# Case Study: A Nanobody Against a DUF218 Domain-Containing Protein

The target is a DUF218 domain-containing protein from Ceratobasidiaceae, and the binder is a nanobody. Residues are numbered sequentially along each chain as shown.

Target sequence: MDHLIMVPGHAIWKGGDPSEYEKDSEWVLDVAQAGRGNPKAFYAHIAKGAELALADKNSLLVFSGGQTRKPTHLTEAQSYLSLALASKLLPTTSSDTFLRATTEDFALDSYQNLIFSIARFKERTGRYPNRITVVGFGVKKQRFEKLHARAIRWPVKSFSYVGVDVVDQVDLEVAEDGEHKNGFIPYMHDLYGCHDFLAAKRRSRNSAARFHPYYTSAPELVGLLDWCPPSRHLLFSGPLPWSRRA

Starting binder, the first template: QVQLVESGGGLVQAGGSLRLACIASGRRVSWYDRAWFRQAPGKEREFVAAISSVDGSTYYGESVKGRFTISRDNAKNTVYLQMNRLKPEDTAVYFCAADRVIALFWELQEEYDFWGQGTQVTVSS

This is the structural model for those sequences.
């Protein structure tokens, strides 16, 4: 396997009737997500990720997102995989598991969705990926391509972002402005999400105090995982498995 | 999508001045950093100057530092390159480029998604 397909989670499916996936009541949502048709987009991301994984036998599908909601013990990633299986978007074996799909259950933001999914790929395959495809909201494409992938020095030619949006989302300008203000600009000033505003958001999403294993399972990434520079524009320059330049 | 149109190129004597303009059109063009690159015949494309969309910080290639000035007029969505004390070595096609890039990647042409068609600058001796 050499291709990471990553679907970041945005909420937690409660595990009810999969045919009711469009209903807000079937999800643990933030207040800002309610009444906006977001569950249709979550399902569309899951379905696109499954489609891409079935089309590439060298891929590993990783749903990524931790236990980010207080009222549930579930992670975003586990809930996404559960919905994919319940909706029959992935084939099952006699062991009831599609072997080229898994969860990354510790990420607390979009930067961690990327770096932790790379570590999770290493845990499952014994190697780092050569190519990454991320599936999510179209408005987040530049956050991933221009900020997150660059923060880890991932090669441009081997990183793709597939934007999947639903047809009845009516406030695209509002979504664009919100992404600019609350996503792109904060990460432009804090590439690794480890200062002030972004650090506080990350901490608030981990009330269950879950700590990731990647220092142990992906030791080549320890320098990157610990990187939080005082200069918010200073890239990690140490060795990485996908980049030999310092 | 962003579209970029350069203007202001031409023939000038060594020691003279030219001012290039790059007009941007499209959605949210004020969110994009702008840069100038140049390519002389038979040579690789070379970074000239860049200006940040966020704080207006400016960056210059070593060969033009002190002679060229990049500036931005947000009301017109236009970025200018004022080129003074021109040398024959400055002869090239000058390209405007745009991207949502942060300051750390100004010099890397592969980081820029949008490019103009270029404008010729010729400096006679």
């Amino acid at each position: 396997m050499d291709h990471l397909i990553m679907v970041p989670g945005h909420a937690i499916w409660k595990g009810g009737d999969p045919s009711e996936y469009e209903k807000d009541s079937e999800w643990v949502l933030d207040v800002a997500q309610a009444g906006r048709g977001n569950p249709k987009a979550f399902y569309a991301h899951i379905a696109k990720g499954a489609e891409l994984a079935l089309a590439d036998k060298n891929s590993l599908l990783v749903f990524s997102g931790g236990q980010t909601r207080k009222p549930t013990h579930l992670t975003e990633a586990q809930s996404y995989l559960s919905l994919a299986l319940a909706s029959k978007l992935l084939p099952t074996t006699s062991s009831d598991t599609f072997l080229r799909a898994t969860t990354e259950d510790f990420a607390l933001d979009s930067y961690q969705n990327l770096i932790f999914s790379i570590a999770r790929f290493k845990e499952r395959t014994g190697r780092y990926p050569n190519r990454i495809t991320v599936v999510g909201f179209g408005v987040k494409k530049q956050r991933f391509e221009k900020l997150h992938a660059r923060a880890i020095r991932w090669p441009v030619k081997s990183f793709s972002y597939v934007g999947v949006d639903v047809v009845d989302q009516v406030d695209l300008e509002v979504a664009e402005d919100g992404e600019h203000k609350n996503g792109f600009i904060p990460y432009m000033h804090d590439l690794y999400g480890c200062h002030d505003f972004l650090a506080a958001k990350r901490r608030s999403r981990n009330s269950a105090a879950r700590f990731h294993p990647y220092y142990t399972s992906a030791p080549e990434l320890v320098g990157l995982l610990d990187w939080c520079p005082p200069s918010r524009h200073l890239l990690f320059s140490g060795p990485l498995p996908w980049s030999r330049r310092a | 999508q962003v579209q970029l149109v350069e203007s202001g190129g031409g023939l000038v004597q060594a020691g003279g001045s030219l001012r290039l303009a790059c007009i941007a059109s499209g959605r949210r063009v004020s969110w994009y950093d702008r840069a100038w690159f140049r390519q002389a015949p038979g040579k690789e494309r070379e970074f000239v100057a860049a200006i940040s969309s966020v704080d207006g910080s400016t960056y210059y290639g070593e060969s033009v530092k002190g002679r060229f000035t990049i500036s931005r007029d947000n009301a017109k969505n236009t970025v200018y390159l004022q080129m003074n004390r021109l040398k024959p070595e400055d002869t090239a096609v000058y390209f405007c480029a745009a991207d949502r890039v942060i300051a750390l990647f100004w010099e890397l042409q592969e980081e820029y998604d949008f490019w103009g068609q270029g404008t010729q600058v010729t400096v006679s001796s």

The structures and the effects on binding described here are computed, not measured, and no experiment has yet tested them.

## 1. R28G and I102L

R28G with I102L on the target: probable improvement. R28, in the binder's CDR1, forms salt bridges with the target's E176 and D177, and G28 has no side chain to replace them. The neighboring R27 now pairs with D177 as well. In CDR3, I102 packs on the target's M188 and L191, while L102 reaches L147, R150 and L191. The broader packing may help, but the two edits are not separated. Both are carried forward.

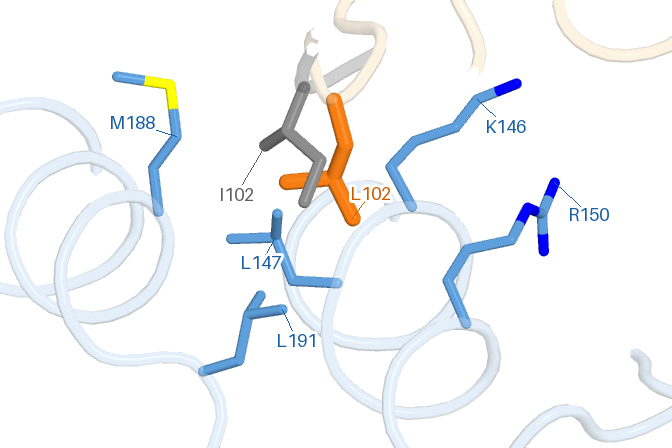
I102L beside the target's K146, L147, R150, M188 and L191, with the old side chain in gray, the new one in orange and the target's residues in blue. Each close-up shows one of several predicted models, with close polar atoms joined by dashes; the text counts only contacts that most of the models share.

## 2. V54F and R100G

In our computational screen, V54F with R100G was predicted to weaken binding severely. In the template, V54 in CDR2 packs on the target's M188, and R100 in CDR3 hydrogen-bonds to the target's Q142 and H180 while packing on Q142 and F184. The mutant has no reliably modeled placement, so its contacts cannot be read. Glycine cannot supply the side-chain contacts of R100, a likely part of the loss, though V54F may share the blame. The template stands.

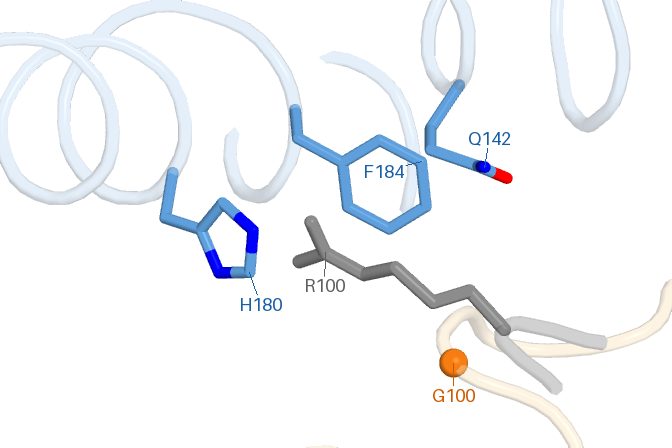
R100G, with the target's Q142, H180 and F184.

## 3. R27M, W31T and Y32N

Probably, R27M, W31T and Y32N together leave the binder binding the target far less tightly. All three lie in CDR1. In the template, R27 forms salt bridges with the target's E176 and D177 and hydrogen-bonds to the backbone of E173; W31 packs on E176, D177 and H180; Y32 hydrogen-bonds to Q142. The model again settles on no dependable pose. Methionine has no charge to offer the target's acids, which may contribute, but no single edit can be held responsible. The template is kept.

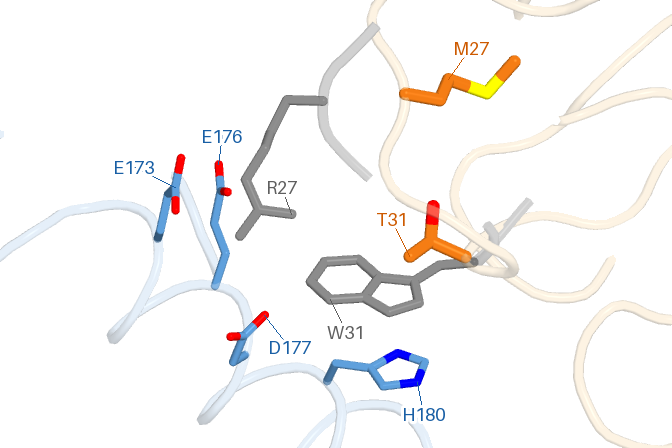
R27M and W31T, laid onto the earlier design's pose, near the target's E173, E176, D177 and H180.

## 4. G28K

G28K on the target: probable improvement. G28, in CDR1, makes no lasting contact with the target. K28 forms salt bridges with the target's E173 and D177 and packs on E176, while R27 gives up its own salt bridge with D177. A positive charge facing a cluster of acids is the likely reason for the gain, since this edit was made alone. K28 joins the template.

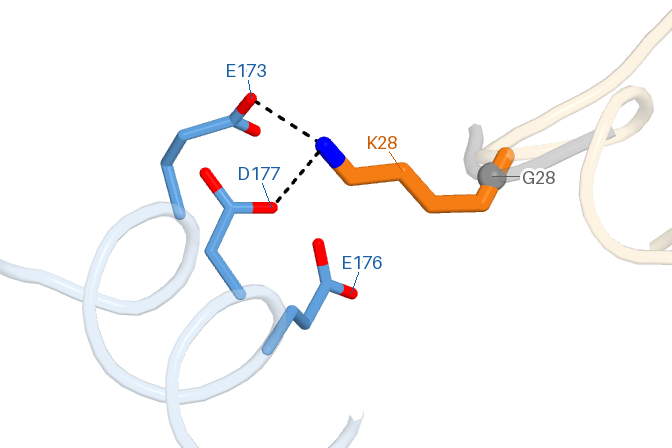
G28K among the target's acidic residues E173, E176 and D177.

## 5. L108D and Y112I

In our computational screen, L108D with Y112I was predicted to strengthen binding. Both positions are in CDR3, and neither original side chain holds a steady contact with the target. D108 forms a salt bridge with the target's R150, a plausible source of the gain; I112 still touches nothing. Elsewhere, V101 now packs on the target's K146 and L147, while Y32 loses its hydrogen bond to Q142 and L102 its packing on L147 and L191. Credit stays with the pair, which enters the template.

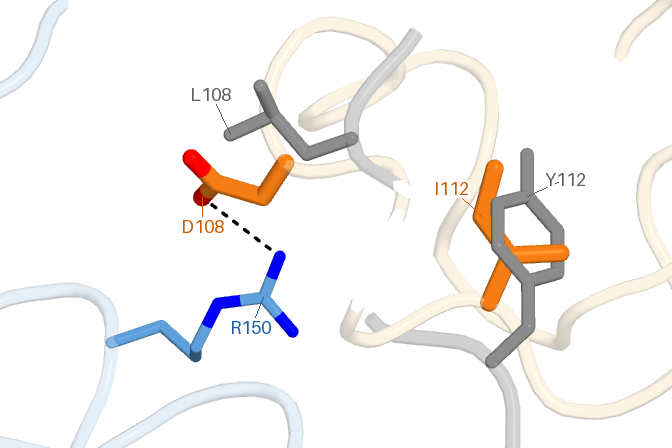
L108D and Y112I, with the target's R150.

## 6. W31N and E111F

Probably, W31N with E111F leaves the binder binding the target far less tightly. W31 packs on the target's E176, D177 and H180; N31 keeps only H180. In CDR3, F111 retains every contact listed for E111: a hydrogen bond from its backbone to the target's K146 and packing on R150 and V156. The lost aromatic surface at position 31 may therefore matter, but E111F also removes a negative charge near two basic residues. The template is unchanged.

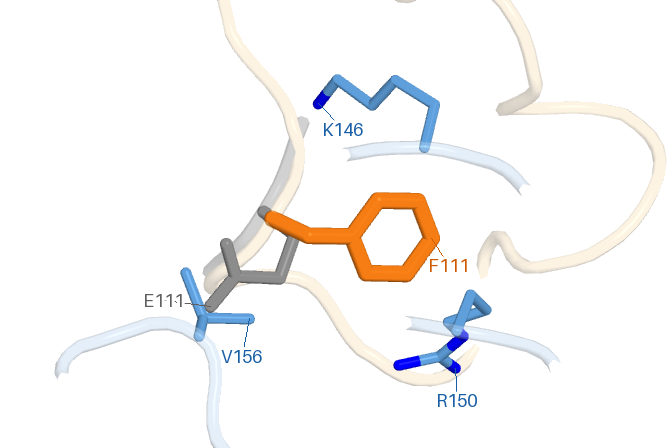
E111F, with the target's K146, R150 and V156.

## 7. V101K and E111Y

V101K with E111Y on the target: probable severe impairment. V101, in CDR3, packs on the target's K146, L147 and F184, whereas K101 packs on L147 and M188. Y111 keeps the backbone hydrogen bond to K146 and the packing on R150 and V156. A plausible cause is the new positive charge placed near the target's own K146, but the loss of acidic E111 is tested at the same time. The mutant is set aside.

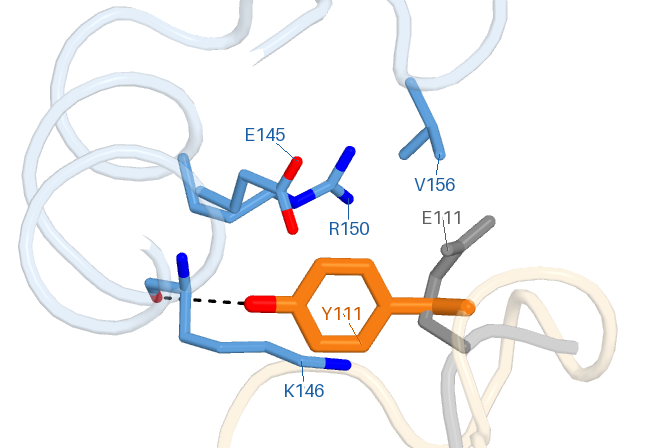
E111Y, with the target's E145, K146, R150 and V156.

## 8. D99Y

In our computational screen, D99Y was predicted to weaken binding severely. D99, in CDR3, forms a salt bridge with the target's K146. Y99 still packs on that lysine but has no negative charge to pair with it. As the only edit, it suggests that charge, rather than mere contact, is what counts here. D99 remains in the template.

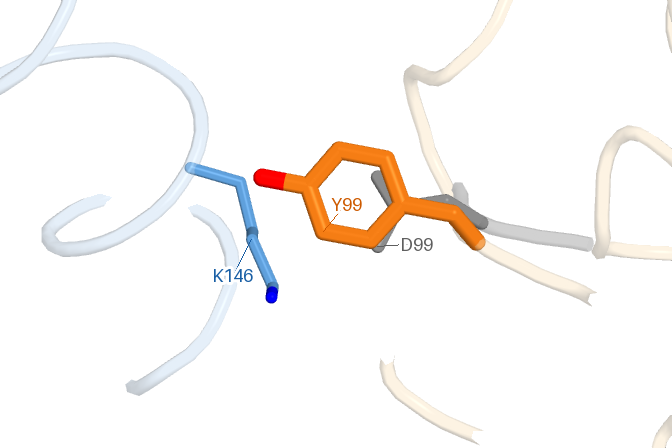
D99Y facing the target's K146.

## 9. K28R, V54S and A103S

Probably, K28R, V54S and A103S together leave the binder binding the target more tightly. In CDR1, K28 pairs with the target's E173 and D177; R28 forms salt bridges with E176 and D177, packs on E176 and hydrogen-bonds to the backbone of E173. In CDR2, V54 packs on I185, M188 and H189, while S54 packs on and hydrogen-bonds to H189. In CDR3, S103 makes only marginal contact with M188, R232 and H233. Arginine's added hydrogen bond may help, but the gain belongs to the set. All three edits are carried forward.

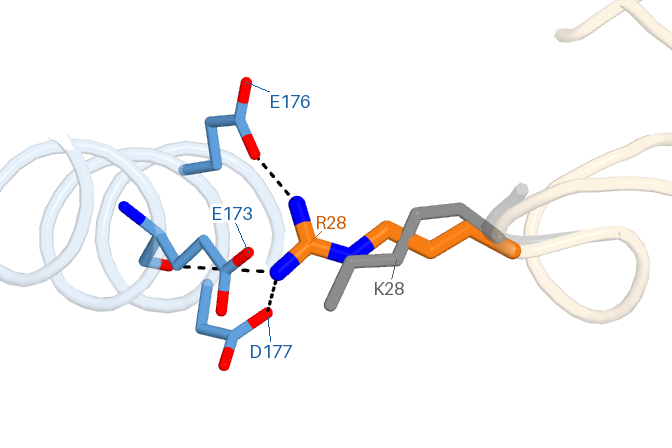
K28R, with the target's E173, E176 and D177.

## 10. S54V and V101A

S54V with V101A on the target: probable wash. V54 trades the hydrogen bond to the target's H189 for packing on I185, M188 and H189. A101 keeps the packing on K146 but loses L147 and F184, and E111 no longer packs on R150. Polar and nonpolar contacts at position 54 may be worth about the same, though a gain at one site could also be hiding a loss at the other. The template stays as it was.

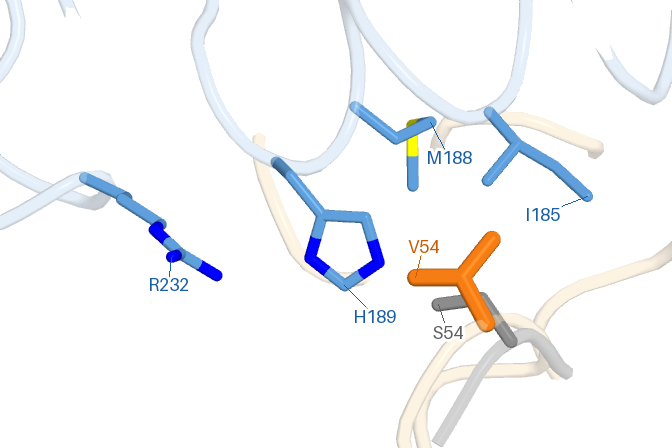
S54V, with the target's I185, M188, H189 and R232.

## 11. D33M, S54R and F105Y

In our computational screen, D33M, S54R and F105Y together were predicted to weaken binding severely. D33, in CDR1, only grazes the target's M188, and M33 has no steady contact. R54 loses the hydrogen bond to H189 and most of the packing there. In CDR3, F105 packs on the target's R150 and L235, while Y105 contacts nothing steadily. The lost packing at position 105 may be important, but three edits share this result. None is kept.

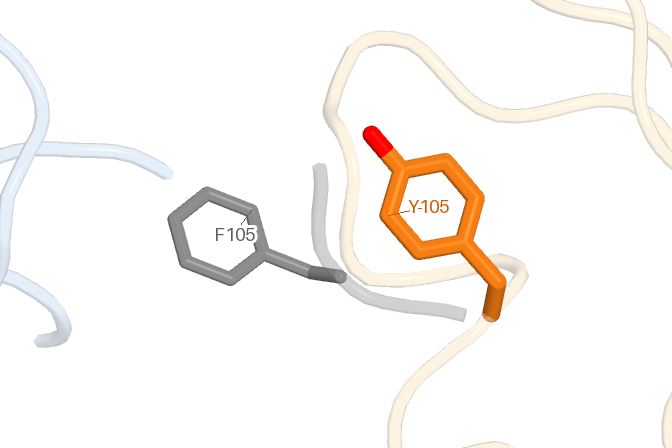
F105Y, with the old binder laid onto the new pose; no target residue lies close enough to be drawn.

## 12. S103H and E111A

Probably, S103H with E111A leaves the binder binding the target less tightly. H103 packs on the target's M188, more firmly than S103 did. A111 keeps the backbone hydrogen bond to K146 but no longer packs on R150 and V156, and S54 loses its hydrogen bond to H189. Alanine's short side chain probably explains the missing packing, though the two edits are not tested apart. The template is retained.

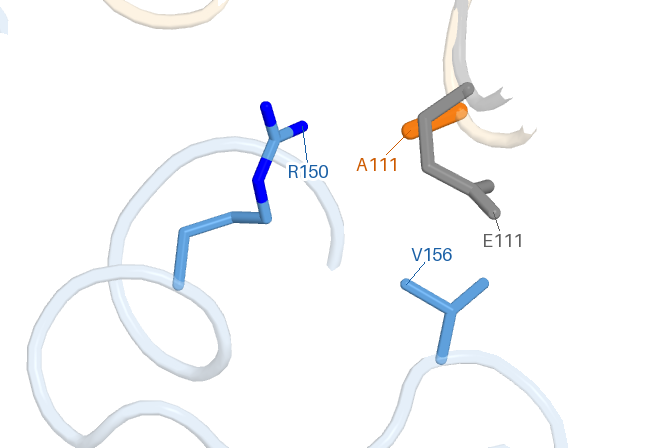
E111A, with the target's R150 and V156.

## 13. D113E

D113E on the target: probable wash. D113, in CDR3, forms a salt bridge with the target's K146. E113 preserves it and adds packing on the same lysine, while the backbone hydrogen bond from E111 to K146 disappears. Both side chains carry a negative charge, which likely explains why so little changes. With no predicted advantage, the edit is not adopted.

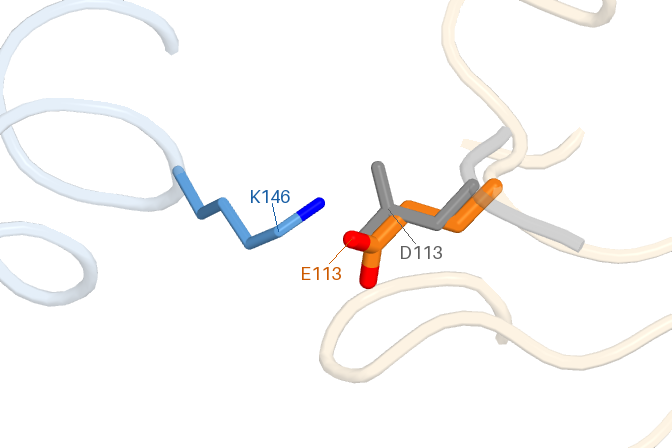
D113E beside the target's K146.

## 14. W31R

In our computational screen, W31R was predicted to weaken binding. W31 packs on the target's E176, D177 and H180. R31 gains a salt bridge with D177 and a hydrogen bond to the backbone of E176, and it still packs on H180, but R27 loses its salt bridge with E173. Charge suits this acidic patch, yet here it apparently does not repay the loss of the broad aromatic side chain. W31 stays.

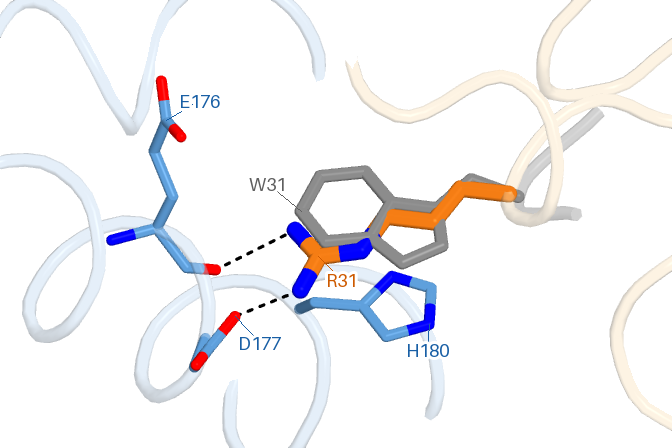
W31R, with the target's E176, D177 and H180.

## 15. R28N and D99S

Probably, R28N with D99S leaves the binder binding the target far less tightly. R28 forms salt bridges with the target's E176 and D177; N28 only brushes E176. D99 pairs with K146; S99 has no steady contact. E111 gains salt bridges with K146 and R150, evidently without making up the difference. Both edits replace a charged side chain with a neutral one, a likely cause that cannot be divided between them. The template holds.

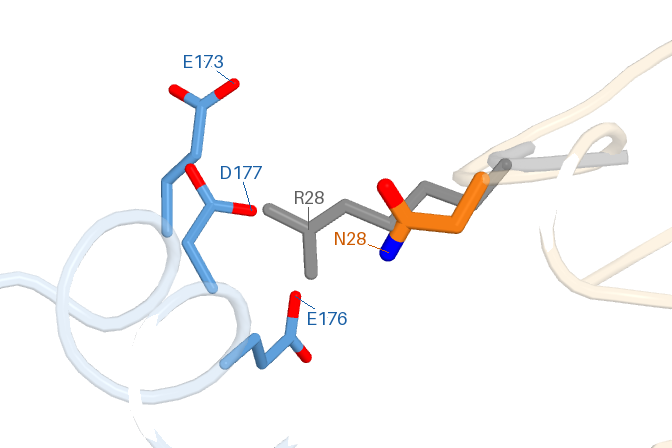
R28N, with the target's E173, E176 and D177.

## 16. S54R and Y59T

S54R with Y59T on the target: probable impairment. R54 keeps the hydrogen bond to the target's H189 and adds packing on I185. Y59, also in CDR2, hydrogen-bonds to the target's R232 and H233 and packs on H233, while T59 makes no steady contact. The smaller, non-aromatic threonine may account for much of the loss, but R54 is not cleared. Neither edit is carried forward.

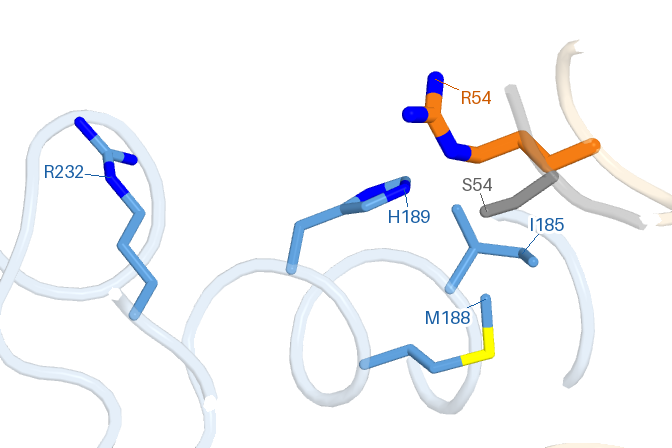
S54R, with the target's I185, M188, H189 and R232.

## 17. F105L

In our computational screen, F105L was predicted to weaken binding. F105 packs on the target's R150 and L235. L105 keeps R150 but loses L235, and E111 stops packing on R150. Because the edit stands alone, it suggests that a nonpolar side chain is not enough here and that the larger aromatic ring is favored. F105 remains.

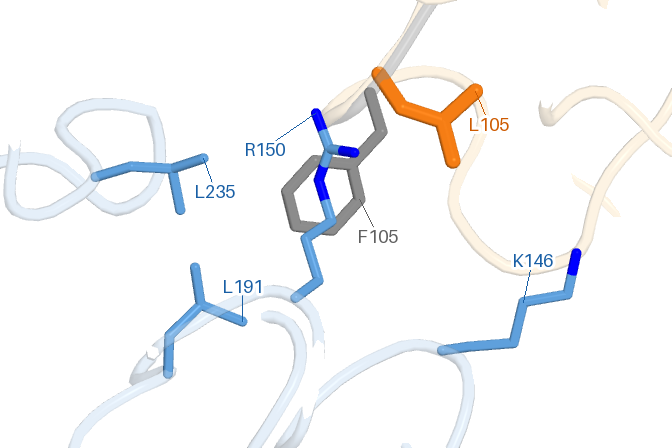
F105L, with the target's K146, R150, L191 and L235.

## The Final Design

The best design is the template set by mutant 9, predicted to bind far better than the start. It differs by V54S, I102L, A103S, L108D and Y112I; position 28 has returned to arginine.

Final binder: QVQLVESGGGLVQAGGSLRLACIASGRRVSWYDRAWFRQAPGKEREFVAAISSSDGSTYYGESVKGRFTISRDNAKNTVYLQMNRLKPEDTAVYFCAADRVLSLFWEDQEEIDFWGQGTQVTVSS

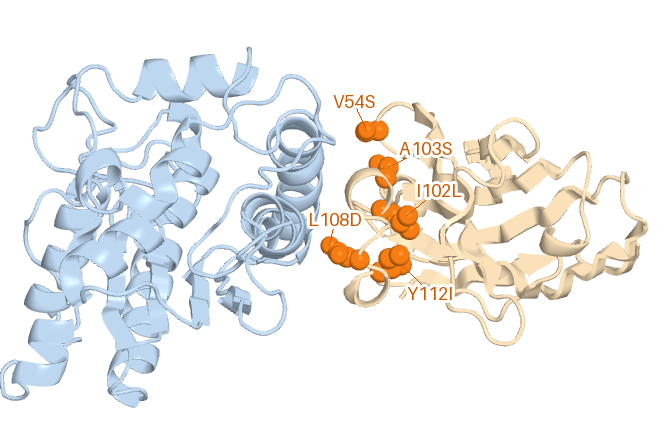
The whole final complex, with the target in pale blue, the binder in pale orange and the side chains that differ from the start as orange spheres.

## What This Target Wants From a Binder

The predictions favor a binder whose charges mirror the target's. Against the acids E173, E176 and D177, CDR1 should offer basic side chains at 27 and 28. Lysine alone beat glycine at 28, and arginine is in the best design, although R28G was tolerated alongside I102L. Position 31 favors tryptophan: even arginine, with its new polar contacts, did worse.

Against the target's K146, CDR3 should present acids. D99 has the clearest support, since tyrosine alone was severely worse; at 113, aspartate and glutamate look interchangeable. D108 is a promising partner for R150, though it was tested only with Y112I. E111 is best kept: phenylalanine, tyrosine and alanine all appeared in weaker mutants, but never alone.

Position 105 favors phenylalanine for packing on R150 and L235. At 54, serine and valine both look acceptable, while phenylalanine and arginine appeared only in losing combinations. Y59 and R100 are also worth keeping for their contacts with R232 and H233, and with Q142, H180 and F184, though neither was tested alone.

What to avoid, on these predictions, is neutralizing D99, trimming the aromatic side chains at 31 and 105, or, more tentatively, placing a positive charge at 101, near K146.